Biochemist: The target is a DUF6455 domain-containing protein from Seohaeicola: MGLFRKIAESNDLVTGMTSRLGIDMAERMMRNPERETSLVRSMAMACMGCNGHLSCALLQADSDHLDAAPDFCRNRETLAALQAA

The starting binder is a nanobody: DVQLVESGGGLVQPGGSLRLSCAASGRGVSRAFFGWFRQAPGKAREFVVAIASSGRTVDAVSLEGRFTISRDNAKNTVYLQINSLRPEDTAVYYCASAPPISSRTGNIEQLFDYWGQGTLVTVSS

Computed backbone of the complex, before any changes:
């Protein structure tokens, strides 16, 4: 039970964060689906190990736009690289 | 400069329901997130549920949806509806608020800058 919910939460949080950061994952997926699918899976796995799920969820509930991932985010460097691309 | 005053605590029977209120006043309350936390005797304070100014909510999964937060922006009041009460829900319940732009920690309690004095809920065993 906990594992499936944690996976689903992690996928939702990654999706919500990329949207708020202005990263067009749908467009990226169309250009290189194999690479982008692997990248999303990697980000979700990092998120599963994160203790900040509730804080992240609250931040996303408060805003539809963010300039940067929060400092505690384990994907902060990856997300910053995607924003710069 | 936010002040929070909880009310509505008391003694209830198992299986019952209770609605707590939190009157908020001060600068920026219309844009603040509000949350409810609780602290049972001998235990650490734990997150229950929070609501953003948009009305979006986040709840602790372990509480099985028995706790519902709502806000009335016209009254600057936040509510906690507690259903199917159990003896382990006995705790002091705290209302808390956080500003909308600060998210510097993964510890959800640390996001909240202002706290009420708490209201006691006792569920008879």
């Amino acid at each position: 039970m906990g594992l499936f919910r944690k996976i689903a939460e992690s996928n939702d949080l990654v999706t919500g964060m990329t949207s708020r950061l202005g990263i067009d994952m749908a467009e990226r997926m169309m250009r290189n689906p194999e690479r982008e699918t692997s990248l999303v899976r990697s980000m979700a796995m990092a998120c599963m190990g994160c203790n900040g799920h509730l804080s992240c969820a609250l931040l996303q509930a408060d805003s539809d736009h963010l300039d940067a991932a929060p400092d505690f985010c384990r994907n902060r460097e990856t997300l910053a690289a995607l924003q710069a691309a | 400069d936010v002040q929070l005053v909880e009310s509505g605590g008391g003694l209830v029977q198992p299986g019952g329901s209770l609605r707590l209120s939190c009157a908020a006043s001060g600068r920026g309350v219309s844009r603040a997130f509000f949350g409810w936390f609780r602290q049972a005797p001998g235990k650490a304070r734990e997150f229950v549920v929070a609501i953003a100014s948009s009305g979006r909510t986040v709840d602790a999964v372990s509480l099985e949806g028995r706790f519902t937060i709502s806000r009335d922006n016209a009254k600057n009041t936040v509510y906690l509806q507690i259903n199917s009460l159990r003896p382990e829900d006995t705790a002091v319940y705290y209302c808390a608020s956080a500003p909308p732009i600060s998210s510097r920690t993964g510890n959800i309690e640390q996001l909240f800058d202002y706290w009420g004095q708490g209201t006691l809920v006792t569920v008879s065993s």

Where do they meet?

Structural biologist: Mainly along the target helix from L54 to D62 and its flanking loops. Binder F47 lies against target L54, binder F33, A50, V58 and F112 surround target L58, and binder R56 forms a salt bridge with target D64. Numbering is sequential along each chain, without an antibody scheme. All structures here, and every gain, loss or tie, are computed rather than measured.

Biochemist: Call the best binder so far the template. What does A52→M/G106→N do to the starting one?

Structural biologist: It is predicted to improve binding, and this mutant becomes the template. In CDR2, M52 retains alanine's contacts with target A61 and D62 and also reaches L58. In CDR3, N106 keeps the backbone hydrogen bond to target S55 and adds packing against F72. The longer side chains may fill the interface better, although binder F33 and A50 loosen from target L58. Neither edit can be credited alone.

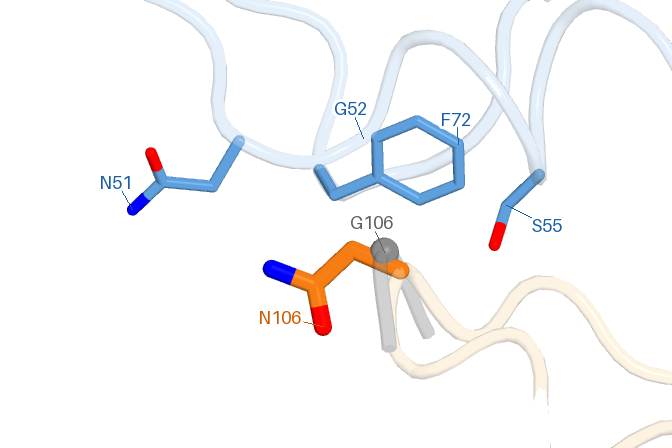
G106→N beside target N51, G52, S55 and F72, with the old residue gray, the new one orange and target residues blue. These views use one predicted model apiece and draw its polar contacts as dashes; the description keeps to bonds found in a majority of the models.

Biochemist: What about G28→N/P100→R?

Structural biologist: The prediction is about level, so the template stays. Binder position 28 has no lasting target contact either way, and R100 loses proline's faint touch on target D62. Nearby, binder S103 gains contacts while I101 and R104 lose some, perhaps an even trade.

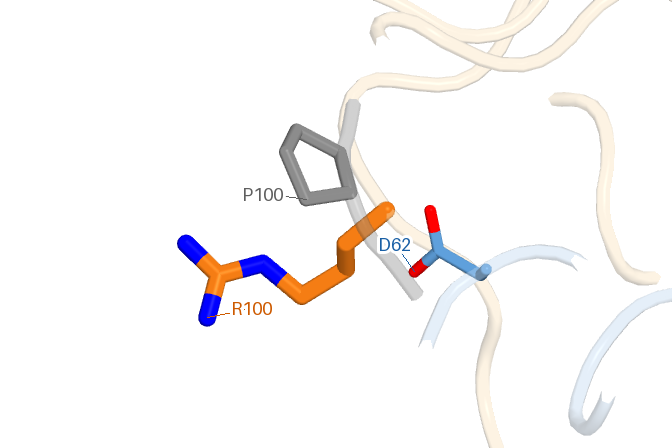
P100→R with target D62.

Biochemist: And A50→G/L111→S?

Structural biologist: That mutant comes out far behind in the prediction. Binder A50 grazes target L58 in the template, and L111 rests against it. Trimming both may uncover that leucine, but the mutant cannot be placed reliably, so its contacts are unknown.

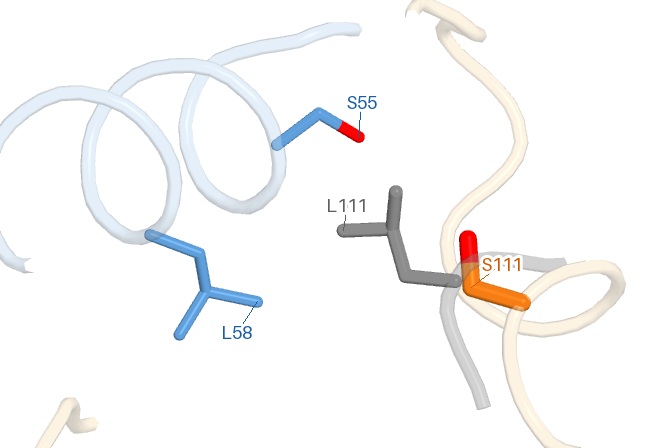
L111→S with target S55 and L58.

Biochemist: How does P100→R/I108→V fare?

Structural biologist: It is superior by the score, and both edits carry forward. V108 holds on to target L54 but gives up isoleucine's contact with L58 and backbone bond to S55. R100 has no stable partner, while binder S103 engages target P70 and D71. Since P100→R also appears in a level mutant, valine may be the difference, though its contacts don't show why.

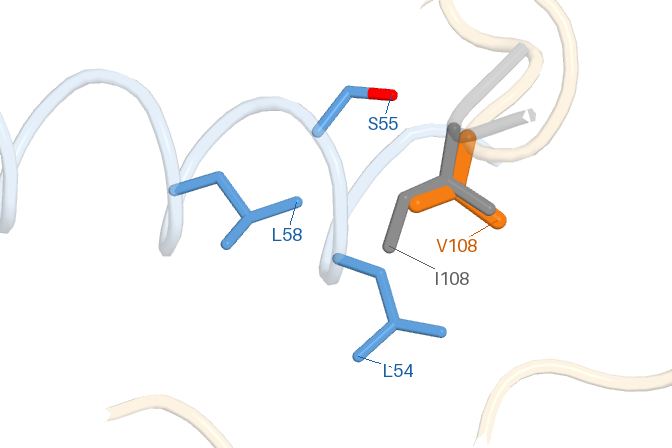
I108→V with target L54, S55 and L58.

Biochemist: What happens with R56→S/L111→E?

Structural biologist: It is predicted to bind worse. Serine loses arginine's salt bridge to target D64 and hydrogen bond to the backbone of A61. Glutamate loses leucine's packing on target S55 and L58, plausibly because a charge sits poorly beside a hydrophobic side chain. Either loss could matter.

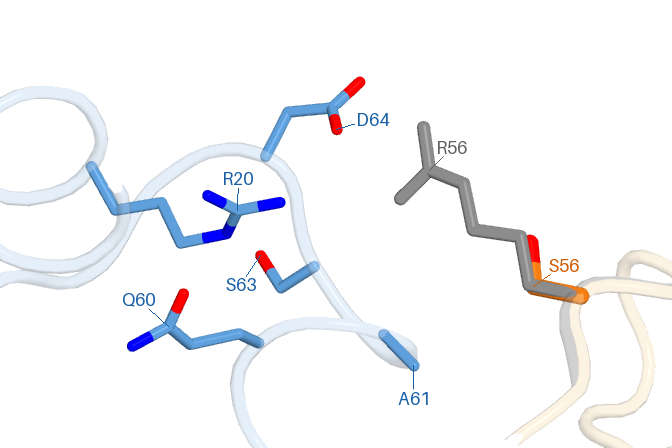
R56→S with target R20, A61 and D64.

Biochemist: And A50→F/S103→E?

Structural biologist: It is far inferior by the score, with no trustworthy model of the complex. In the template, A50 sits by target L58, and S103 fits against target P70 while bonding backbone to backbone with D71. Larger residues might crowd either spot.

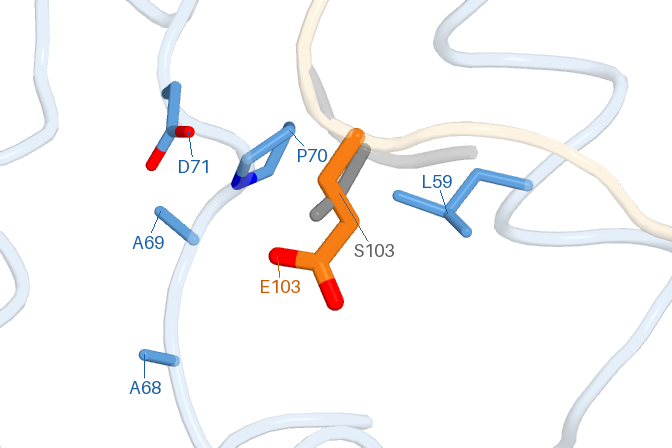
S103→E with target L59, P70 and D71.

Biochemist: What does F33→P/S103→G do?

Structural biologist: This mutant comes out ahead in the prediction and becomes the template. F33 has no persistent contact by now, whereas P33 brushes target D62. G103 trades serine's packing and backbone bond for light touches on target L59 and P70 through F72. Meanwhile, binder I101 regains a backbone hydrogen bond to target D62, and binder F112 meets target L58. Smaller residues may let these neighbors settle closer.

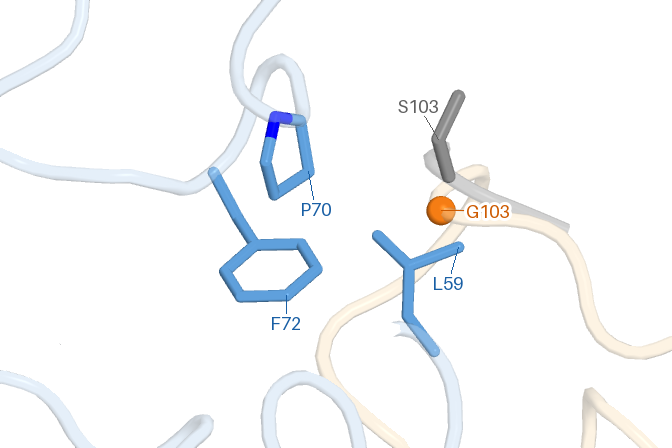
S103→G with target L59, P70 and F72.

Biochemist: How about R56→E/F112→Y?

Structural biologist: It is predicted to impair binding greatly. E56 still lies against target A61, but the hydrogen bond and salt bridge are gone, and its negative charge probably repels target D64. Y112 also has much less contact with target L58 than phenylalanine does, so the blame may be shared.

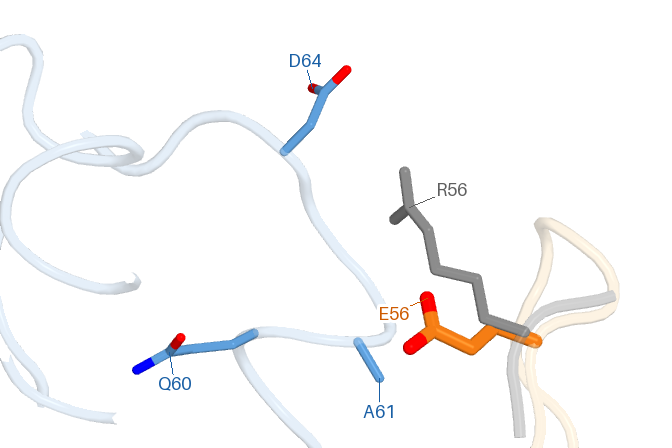
R56→E with target Q60, A61 and D64.

Biochemist: And S102→G/G103→V?

Structural biologist: The mutant falls far behind in the prediction. Both positions lose their light target contacts, and neighboring I101 loses its packing on target L58 and D62 along with its bond to D62. A branched valine, a more flexible position 102, or both may reshape this part of CDR3.

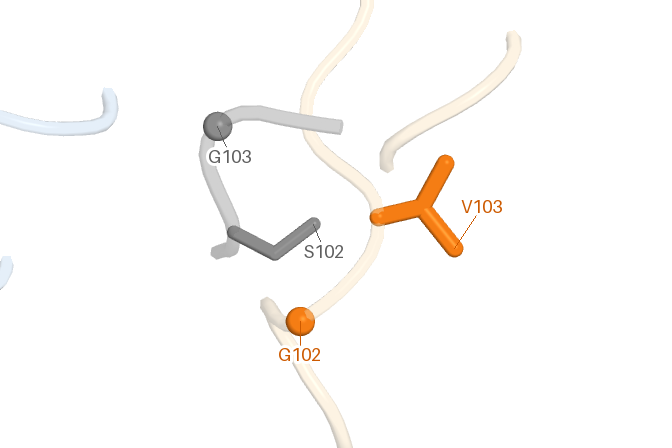
S102→G/G103→V, with the old binder laid onto the new pose and no target residue near enough to draw.

Biochemist: What comes of S102→D/F112→W?

Structural biologist: Predicted binding is essentially unchanged, and the template stands. D102 skims target L59 as serine does, and W112 takes over phenylalanine's packing on target L58. There seems to be room for a larger aromatic ring.

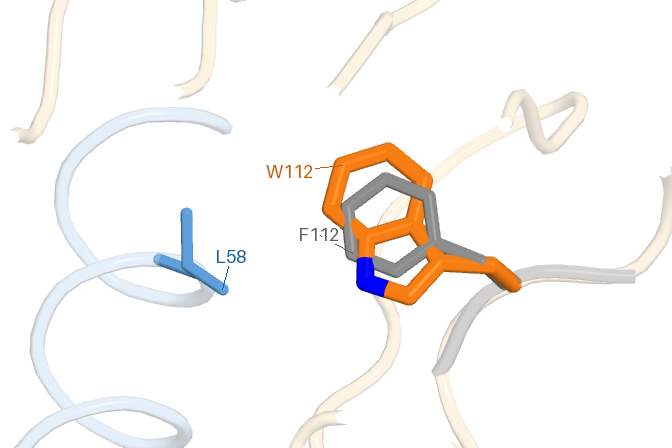
F112→W with target L58.

Biochemist: What about P33→W/N106→R?

Structural biologist: It is predicted to bind much worse. W33 reaches target L58. R106 keeps the contacts with target S55 and F72, but replaces a hydrogen bond to N51 with packing. Elsewhere, binder F47 leaves target L58, and binder I101 and V108 lose their backbone bonds to the helix. The added bulk may displace more useful contacts than it makes.

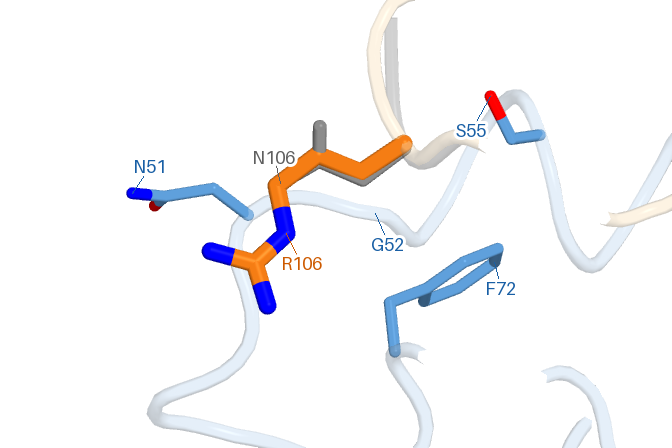
N106→R with target N51, S55 and F72.

Biochemist: And S54→N/G55→L?

Structural biologist: The score is about even, so neither edit is kept. N54 turns serine's glancing contact with target A61 into a hydrogen bond to its backbone, while binder position 55 stays off the target. An extra hydrogen bond does not guarantee a gain.

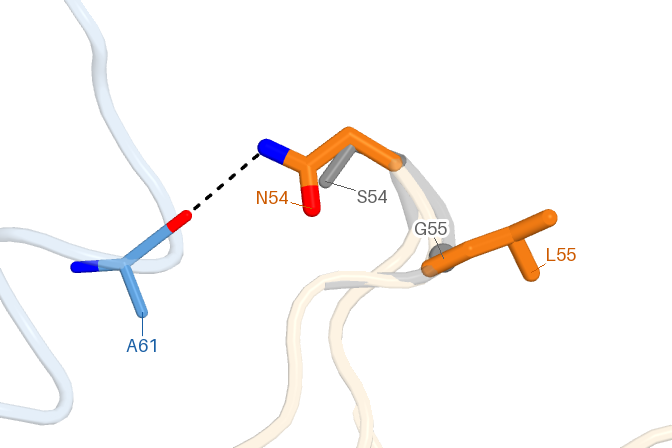
S54→N/G55→L with target A61.

Biochemist: How does G28→N/S54→N compare?

Structural biologist: It is predicted to bind better and becomes the template. N54 again bonds to target A61, and N28 remains uninvolved in contacts. Binder G103 gains a backbone bond with target D71, while binder T105 and V108 lose theirs to target S55 and binder F112 slips off target L58. Each edit also appears in a level mutant, and the contacts don't clearly explain why this pairing helps.

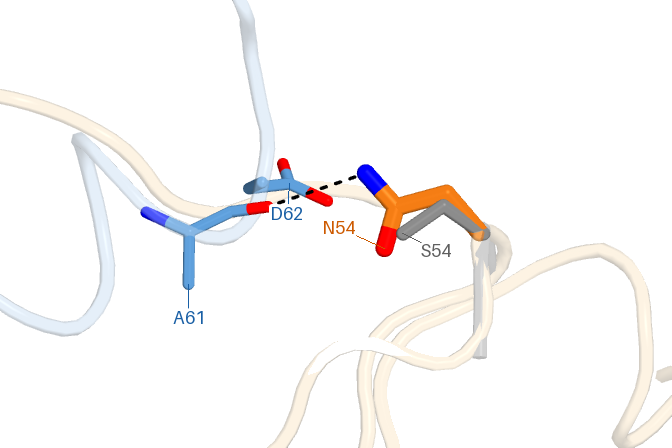
S54→N with target A61 and D62.

Biochemist: What does R56→Y/G103→L give?

Structural biologist: A mutant far inferior by the score. Tyrosine preserves packing on target A61 but neither the hydrogen bond nor the salt bridge to D64. Leucine loses glycine's backbone bond with target D71. Bulk apparently cannot replace these polar links.

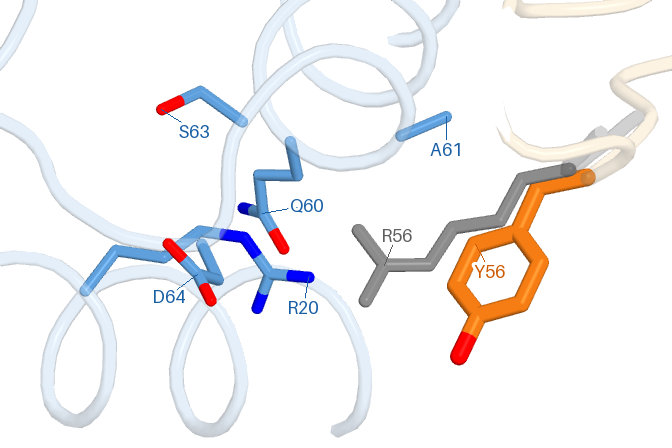
R56→Y with target R20, A61 and D64.

Biochemist: And D59→N/I101→T?

Structural biologist: It comes out behind in the prediction. N59 loses a marginal contact with target L54. T101 still lies against target L58, L59 and D62, with a hydrogen bond to D62 replacing the one from isoleucine's backbone. Smaller, polar threonine may cover the two leucines less well, though removing the binder's charge at 59 could also contribute.

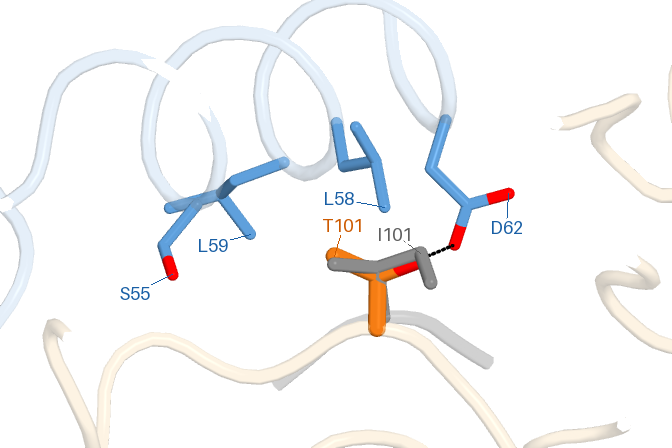
I101→T with target L58, L59 and D62.

Biochemist: What about R104→K/N106→D?

Structural biologist: The prediction hardly moves, and the template stays. K104, like arginine, only grazes the target loop around D71. D106 preserves asparagine's backbone bond to target S55 and packing on F72, so a negative charge seems acceptable here.

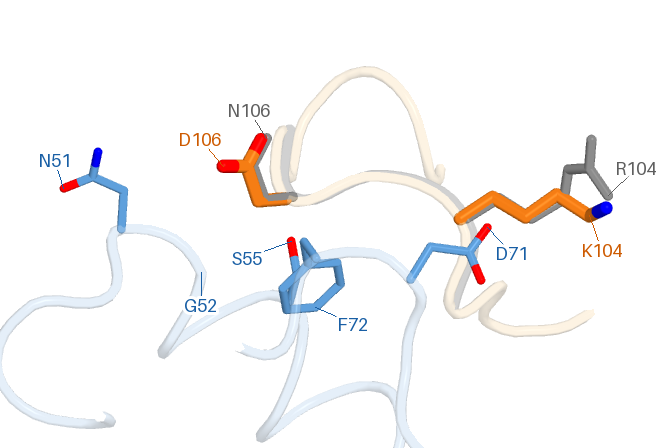
R104→K/N106→D with target S55, D71 and F72.

Biochemist: How does G103→V/V108→W fare?

Structural biologist: It is predicted to impair binding severely. V103 keeps the backbone bond with target D71 and adds packing on L59 and P70, while W108 retains target L54 but loses S55. Those contacts don't account for so large a drop; strain from either bigger residue is one possibility.

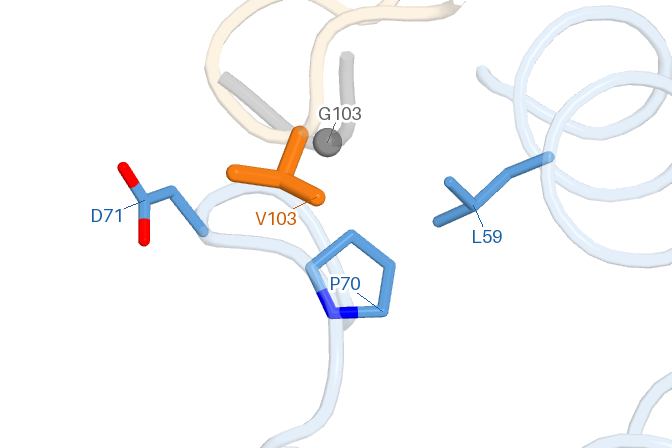
G103→V with target L59, P70 and D71.

Biochemist: And D59→F/N106→G?

Structural biologist: It roughly ties by the score and is not adopted. F59 brushes target L54 as lightly as aspartate does. G106 gives up target F72 but keeps the bond to S55, which needs no binder side chain. Binder V108 regains its own bond to target S55, perhaps compensating.

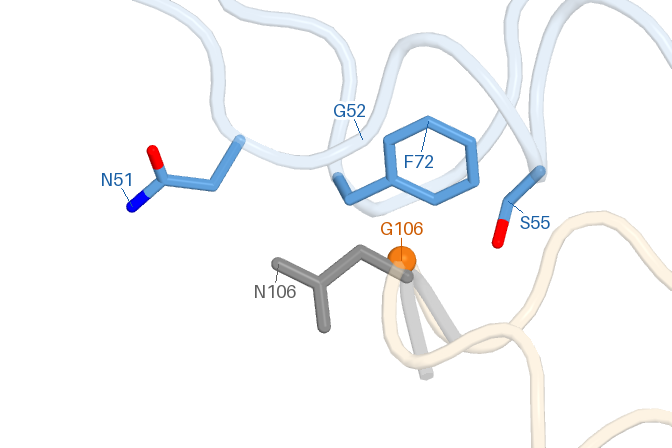
N106→G with target N51, S55 and F72.

Biochemist: What happens with N106→M/L111→N?

Structural biologist: Predicted binding is about the same, leaving the template in place. M106 loses the bond to target S55 but lies across N51, G52 and F72. N111 loses leucine's contact with target S55. Binder T105 now bonds to that serine and binder V108 reaches target L58, which may offset the losses.

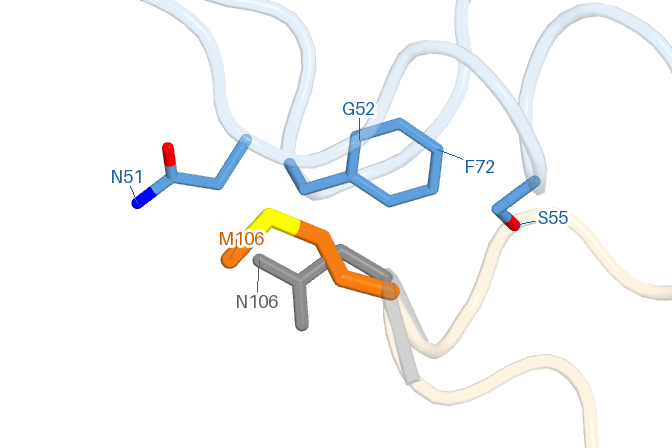
N106→M with target N51, G52, S55 and F72.

Biochemist: Which design is best overall?

Structural biologist: The template carrying G28→N/F33→P/A52→M/S54→N/P100→R/S103→G/G106→N/I108→V. It is predicted to bind far better than the starting nanobody, with a confidently modelled interface.

Its sequence is: DVQLVESGGGLVQPGGSLRLSCAASGRNVSRAPFGWFRQAPGKAREFVVAIMSNGRTVDAVSLEGRFTISRDNAKNTVYLQINSLRPEDTAVYYCASAPRISGRTNNVEQLFDYWGQGTLVTVSS

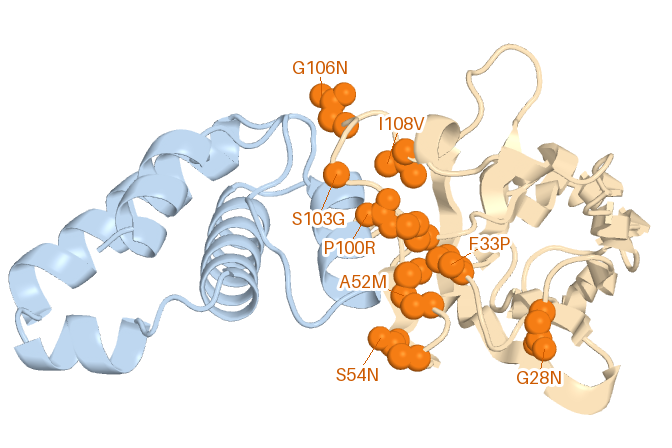
The final complex, with the target pale blue, the binder pale orange and side chains that differ from the start as orange spheres.

Biochemist: So what does this target want from a binder?

Structural biologist: The predictions favor hydrophobic cover for its helix, with polar links around the edges. Binder F47, V58, I101 and V108 together cover target L54, L58 and L59, while binder M52 rests on target A61 and D62. Arginine is favored at binder position 56, where it bridges to target D64 and joins binder N54 in bonding to the backbone of target A61. Glycine is favored at 103, against the backbone of target D71. Binder position 106 is more permissive, with asparagine, aspartate, glycine and methionine all appearing in comparable designs.

Because the edits come in pairs, single-position lessons remain inferences. Still, the predictions argue against replacing binder R56, making 101 polar, enlarging 103 beyond serine, swapping A50 for glycine or phenylalanine, or putting tryptophan at 33 or 108.